User: The target is a HisA/hisF family protein from Methanobacteriales, and the binder is a nanobody.

Target sequence: MIIPVLDIKNGEAVSGKSGMRETYKPLKTVFTDSSDPLKIAVSLKDAGAQRMYIADLDAIEGKGSNLNVIKEINRIIPVMFDAGANDVRSVAKTLNVASKAIVATETLHSFEDLDEIFESFEKDKLIVSIDIKNNHILSKYMDTNFDTLINKIADLKPDEIILLDISRVGTEKGVDQGFIDRLSKVETSIIIGGGIRDEDIDVLSKSSVEKFLVGSALHKGKIRHSFQ

Starting nanobody: QVKLQESGGGLVQPGESLTLSCAVSVRDFDEYMLGWYRQAPGKQREMVASIVTEENTFYLDSVKGRFTVSRDNTKNTVKLQMNSLKPEDTAIYYCNADYLETMFSDGYWGQGTQVTVSS

The predicted pose of the binder on its target:
């Protein structure tokens, strides 16, 4: 399953490099002649997309939010939404506009906060996103590692997790198969994201990974796999 | 001007019940997440319960099964039904209304109502 990715800034779908705010530009996509997130969502649904991943860059950066746009899109196609939600209050607001709330290791303050979230909401409404760069867990507020995180996932038993930004920078294979194998033992569905190309889908499908977040390569028309 | 007015606090014995109510003077009440917070002397304020819809509620672990939050969008009120009260529930209880279209905001606060459970 291919899950289209959108980043939203100031009510518009955008493309750019992470952490380079001045580099974000209106998204150019093969699916429509517009960077309007709602028009893009309609075109993706018409092309066969079953779900969408959407990041609200304004909310994540603390500059505002685009919640009304997300609510409109979610009426068309189920949205898994990253707005930087990190506590019960922000998860509740996320679930008011989207089908699933993403709780990312990057913005999470503590594992105690994650426990409270999982005690407060149904598991089928939550997705834990593990943000990885150069084989390290990305977190603004936590000093954690793969072993600690895997034990936490084993305790929570989320229905779905995202491994995001699995990069080849600093590795020869790009994907840590050992980490995927360990997570596969925790009865959870793994979604792989971060620079995914068409050939990566072929390789990763051999590892029992069936769900992929695809952004740039999809919008450039470089993905031959079906959305299903 | 937005005003939140709590009522229903008081002094009770352990095991008794109270119903807190908050009247919220906002124009678009259904666009707010409503909540109840409490602060005991010398402690930090903590969220006790919140509600967006009947399907989107939160409860503090120590009050689950004893407290029930509800809202009436026709009367612009939020209620906290507090059953099986314990001395540990003694605090000032605050109503909060927080705009749903803003992901990270503090919202509007009432002045609080005292709940005292005898030891």

How does this design sit on the target?

Reply: All structures and binding outcomes here come from computation, with nothing measured. Numbering is sequential along each chain, with no antibody scheme.

The nanobody covers a largely helical patch around the target's positively charged R89 and K93. In CDR3, D98 forms salt bridges to both, while M103 and F104 lie against the surface around target S90. CDR1 contributes M33, and CDR2 reaches target V88, A92, N96 and S120.

User: What does M33->L do in CDR1, where methionine rests against target R89 and K93?

Reply: Predicted binding is stronger, and this variant becomes the parent sequence. Leucine keeps both contacts and adds target A92, so a shorter, branched hydrophobic side chain may fit better. The framework shifts too: binder Y37, M47 and N96 lose interactions with target R89, while binder M47 gains target S120, and binder L60 and D61 gain target E119.

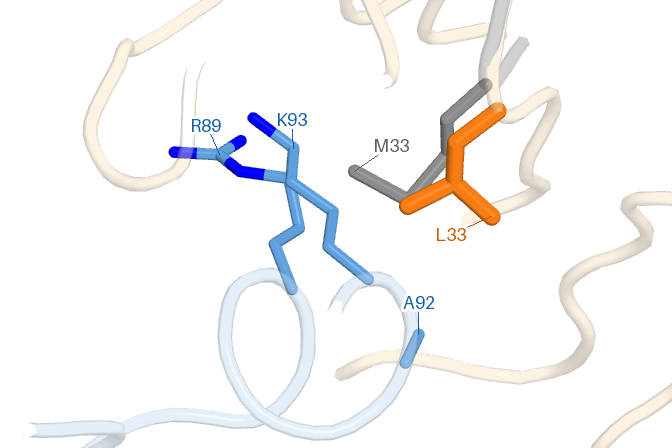
M33->L beside target R89, A92 and K93, with the old side chain gray, the new one orange and target residues blue. In every panel, a dashed line is a polar contact in that particular model; the text follows the consensus of the predictions, so the two can differ.

User: In that parent, CDR2's N56 only grazes target L95 and N96. What about N56->Q?

Reply: The substitution is predicted to be helpful and joins the parent sequence. Glutamine hydrogen-bonds to the backbone of target L95, probably because its extra methylene brings the amide within reach.

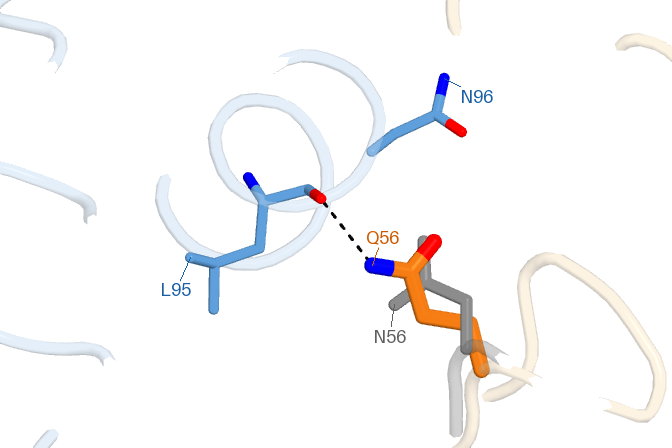
N56->Q with target L95 and N96.

User: Binder L33 touches target R89, A92 and K93. How does L33->E fare?

Reply: Predicted binding is much weaker, so leucine stays. The variant has no reliable placement on the target. Although a negative charge seems suited to basic neighbors, this position may mainly face alanine and the hydrocarbon stems of arginine and lysine.

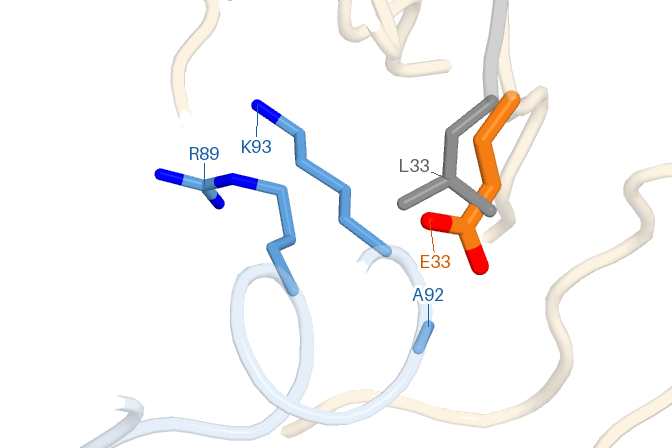
L33->E laid onto the parent's pose, with target R89, A92 and K93.

User: And F104->V? This CDR3 ring lies against target G84, A85 and S90.

Reply: It is predicted to be very harmful. Valine contacts target G62 instead, and binder M103 picks up target A59. Binder L33 loses target R89 and K93, and binder S105 loses its backbone bond to that arginine. Valine may be too small to fill the ring's place, letting the loop shift.

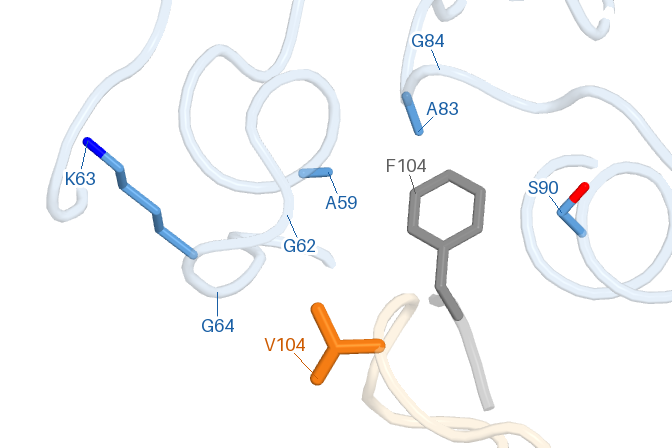
F104->V with target residues including A59, G62, G84 and S90.

User: What happens with M103->L + F104->D? Besides replacing that ring, it changes the methionine touching target L67, A83, S90 and K93.

Reply: This variant has far weaker predicted binding. Leucine retains only target L67 and K93, and aspartate just brushes target G62. Backbone hydrogen bonds to target S65 and E116 disappear, as does binder L33's contact with target K93. Lost hydrophobic coverage is a plausible cause, though the substitutions' effects cannot be separated.

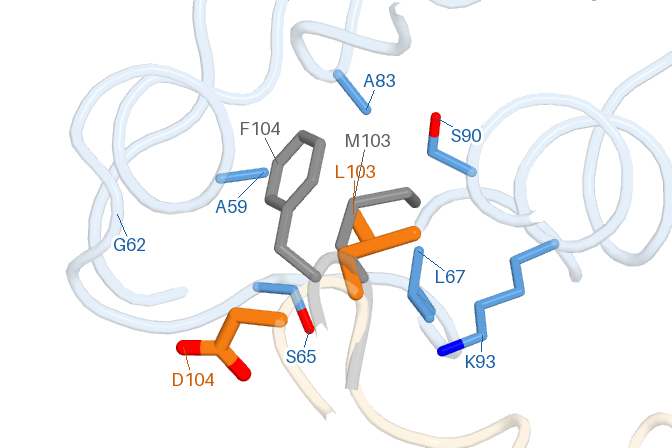
M103->L + F104->D with target residues including G62, L67, A83, S90 and K93.

User: CDR2's F58 now sits against target A92, L95 and F121. What comes of F58->V?

Reply: Predicted binding is weaker, and phenylalanine is kept. Valine reaches only target F121. Binder V52 takes up target A92 and L95, but binder Q56 and M47 lose their hydrogen bonds to target L95 and E116, respectively. The rearrangement apparently cannot replace a large ring on this hydrophobic patch.

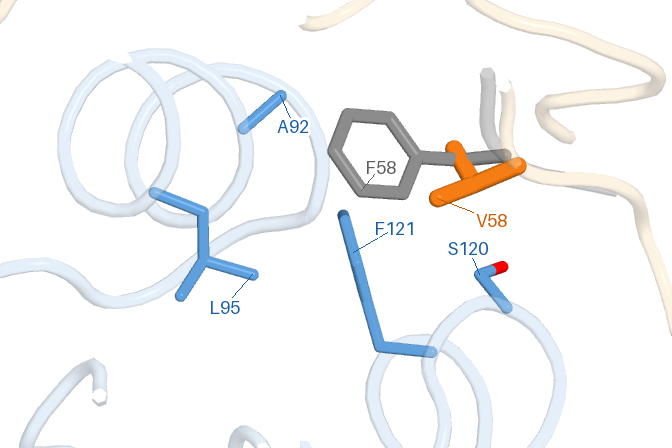
F58->V with target A92, L95, S120 and F121.

User: How about S105->E in CDR3? Serine hydrogen-bonds to target K93 and has a backbone bond with target R89.

Reply: The prediction is much weaker binding. The backbone bond survives, but the bond to target K93 goes. Binder L33 also loses target R89 and K93, and binder F104 loses target A85. Glutamate may be too long for this spot despite its complementary charge.

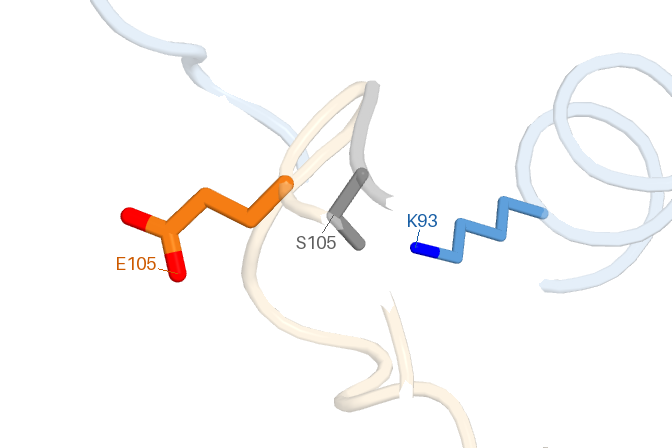
S105->E with target K93.

User: In CDR2, V52 touches target N96, and F58 covers target A92, L95 and F121. What does V52->W + F58->L give?

Reply: Together they are predicted to be very harmful, and no dependable bound arrangement emerges. Tryptophan might crowd the interface, or leucine might underfill the ring's space, but this variant cannot distinguish those explanations.

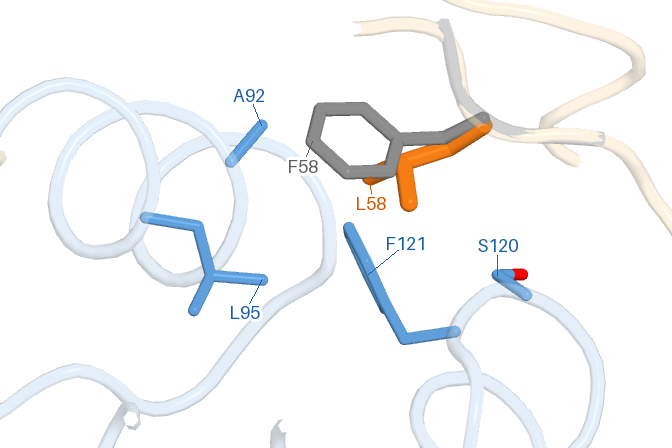
F58->L from this variant, laid onto the parent's pose, with target A92, L95, S120 and F121.

User: Binder D98 forms salt bridges with target R89 and K93. What is the effect of D98->E?

Reply: Binding is predicted to be far weaker, with a complex too uncertain to read contacts from. Since the charge is unchanged, the likely issue is geometry: an extra methylene could put the carboxylate out of position.

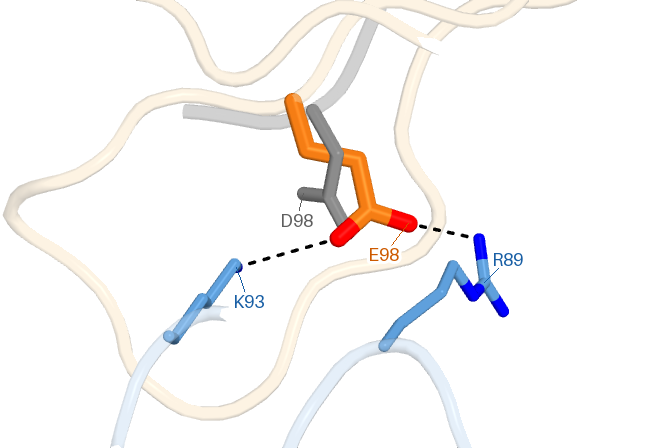
D98->E with target R89 and K93.

User: And T102->E, where the CDR3 threonine has a backbone hydrogen bond to target K93?

Reply: It is predicted to be harmless but brings no gain, so the parent keeps threonine. The backbone bond persists, suggesting that it depends little on the side chain.

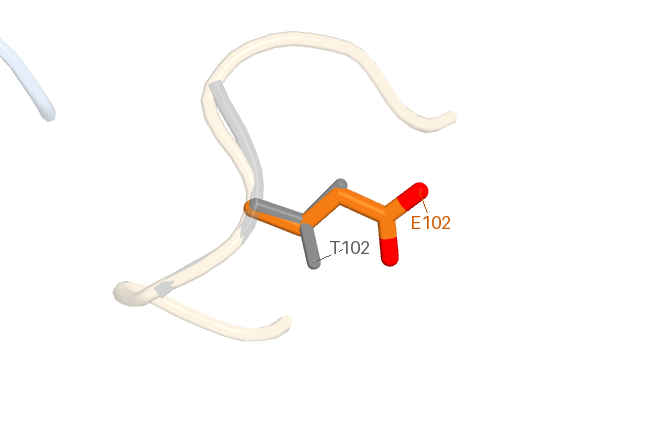
T102->E, with no target residue near enough to draw.

User: CDR3's Y99 and E101 make backbone bonds to target K93 and S65, respectively. How does Y99->W + E101->G compare?

Reply: Predicted binding is about the same, and the pair is not carried forward. Tryptophan keeps its backbone bond, while glycine only skims target S65 and L67. Binder D106 loses its salt bridge to target R89, and some packing against target K93 and A85 goes. The contacts don't explain why these losses cost so little.

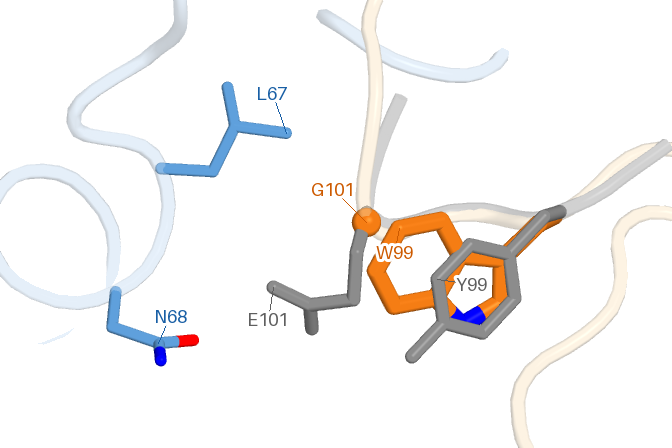
Y99->W + E101->G with target L67 and N68.

User: What about F58->K, replacing the binder's ring against target A92, L95 and F121?

Reply: That is predicted to be very harmful. The nanobody cannot be placed with confidence, possibly because burying a charged amine among nonpolar residues is costly.

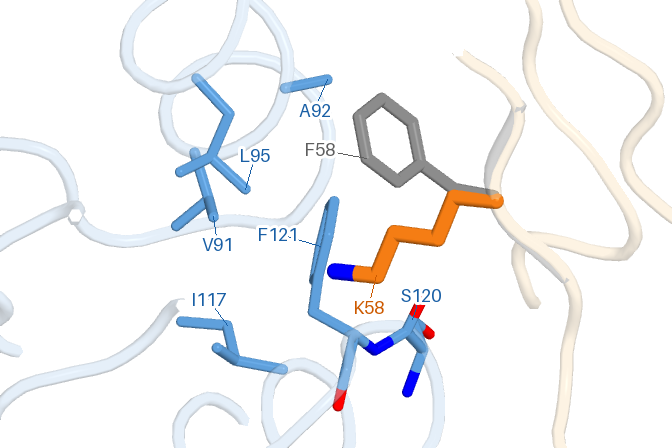
F58->K laid onto the parent's pose, with target residues including A92, L95 and F121.

User: Binder D98 pairs with target R89 and K93, and binder D106 also forms a salt bridge to that arginine. What follows from D98->S + D106->T?

Reply: Predicted binding becomes much weaker. Serine still touches target R89 and hydrogen-bonds to target K93, but threonine hardly reaches the arginine, and the salt bridges are gone. Binder Y37, F104 and S105 lose contacts as well. Removing both negative charges beside a basic patch is the likely cause, with each one's share unresolved.

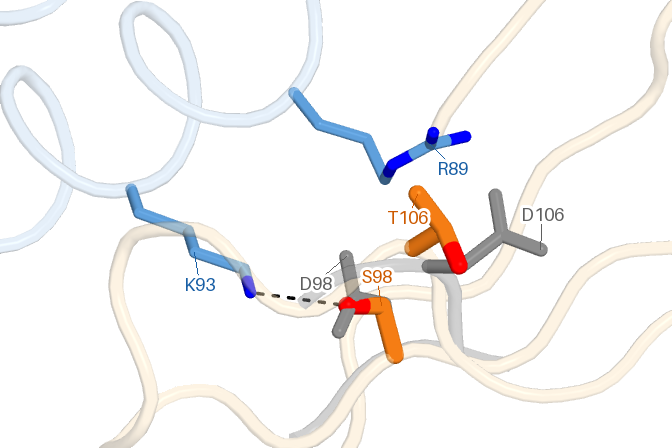
D98->S + D106->T with target R89 and K93.

User: What about T57->K + D106->P? CDR2's T57 has no consistent target contact, and CDR3's D106 has that salt bridge to target R89.

Reply: Predicted binding is stronger, and both substitutions enter the parent sequence. Lysine makes no lasting contact either, while the proline position has a backbone hydrogen bond to target R89 in place of the salt bridge. Proline may stiffen the loop in a useful shape, but neither substitution can be credited alone. The result also hints that losing binder D98 is the larger problem in the previous variant.

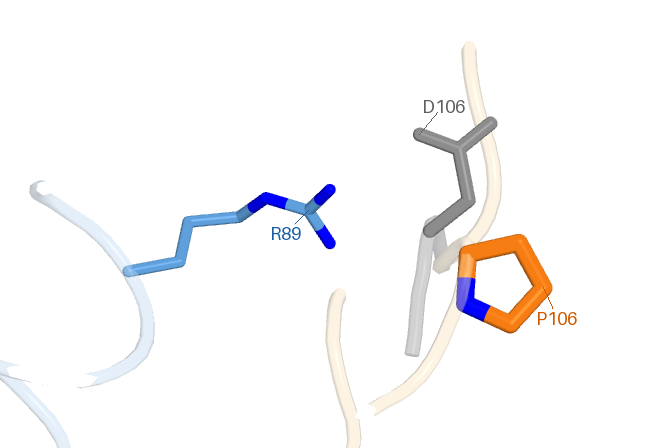
D106->P with target R89.

User: In this parent, binder D98 still bridges target R89 and K93. How does D98->Q do?

Reply: The substitution is predicted to be very harmful, leaving no trustworthy model of the complex. Glutamine is both longer and neutral, which fits a need for aspartate's short reach and perhaps its charge.

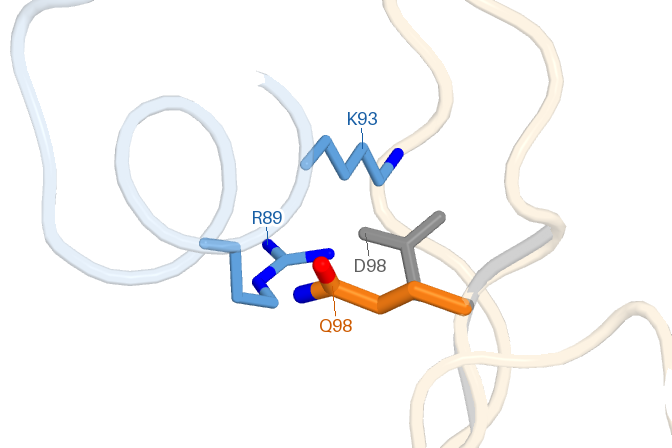
D98->Q laid onto the parent's pose, with target R89 and K93.

User: Binder L33 now contacts target R89 and A92. What does L33->R do?

Reply: Far weaker binding is predicted, and the binder's position is uncertain. Arginine would bring bulk and positive charge next to target R89 and K93. With glutamate also disfavored, the position seems to prefer a nonpolar side chain.

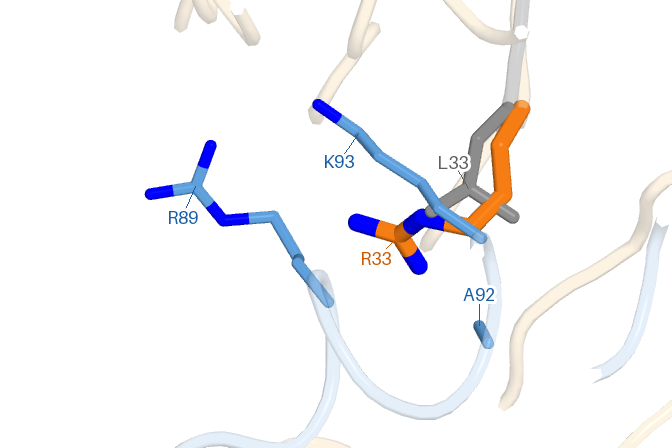
L33->R laid onto the parent's pose, with target R89, A92 and K93.

User: And Y99->F, at the binder tyrosine with a backbone bond to target K93?

Reply: Predicted binding is essentially unchanged, so tyrosine stays. Phenylalanine makes the same backbone bond, and the hydroxyl appears dispensable.

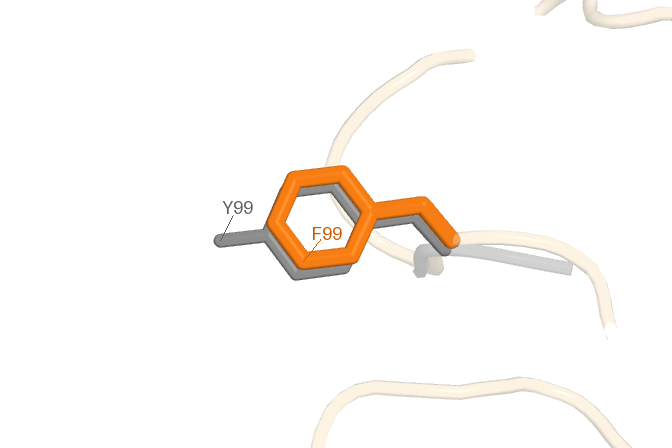
Y99->F, with no target residue close enough to show.

User: Which design is best overall?

Reply: It carries M33->L + N56->Q + T57->K + D106->P. Its interface is modelled with confidence, and its predicted binding is much stronger than the starting design's.

Final sequence: QVKLQESGGGLVQPGESLTLSCAVSVRDFDEYLLGWYRQAPGKQREMVASIVTEEQKFYLDSVKGRFTVSRDNTKNTVKLQMNSLKPEDTAIYYCNADYLETMFSPGYWGQGTQVTVSS

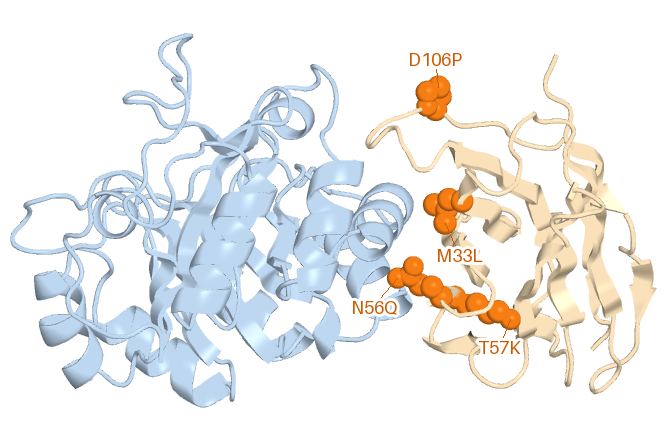
The whole final complex, with the target pale blue, the binder pale orange and side chains that differ from the start as orange spheres.

User: What does this target want from a binder?

Reply: The predictions favor a precisely placed negative charge with hydrophobic packing around it. Binder D98 supplies that charge to target R89 and K93, and even glutamate is a poor replacement. Nearby, they favor nonpolar leucine at binder position 33 and small, polar serine at 105.

On one flank, binder F58 covers target A92, L95 and F121, while binder Q56 reaches the target backbone. On the other, binder M103 and F104 provide large hydrophobic side chains around target S90, although M103 is never changed alone. Binder K57 and P106 are favored as a pair. Binder positions 99, 101 and 102, which make backbone bonds, tolerate the substitutions tried.

The predictions argue against shrinking the binder's rings at 58 and 104, placing a charge at 33 or a lysine at 58, and replacing D98. They also give no reason to add acids just because the site is basic: glutamate at binder position 33 or 105 makes predicted binding much weaker, and at 102 it adds nothing.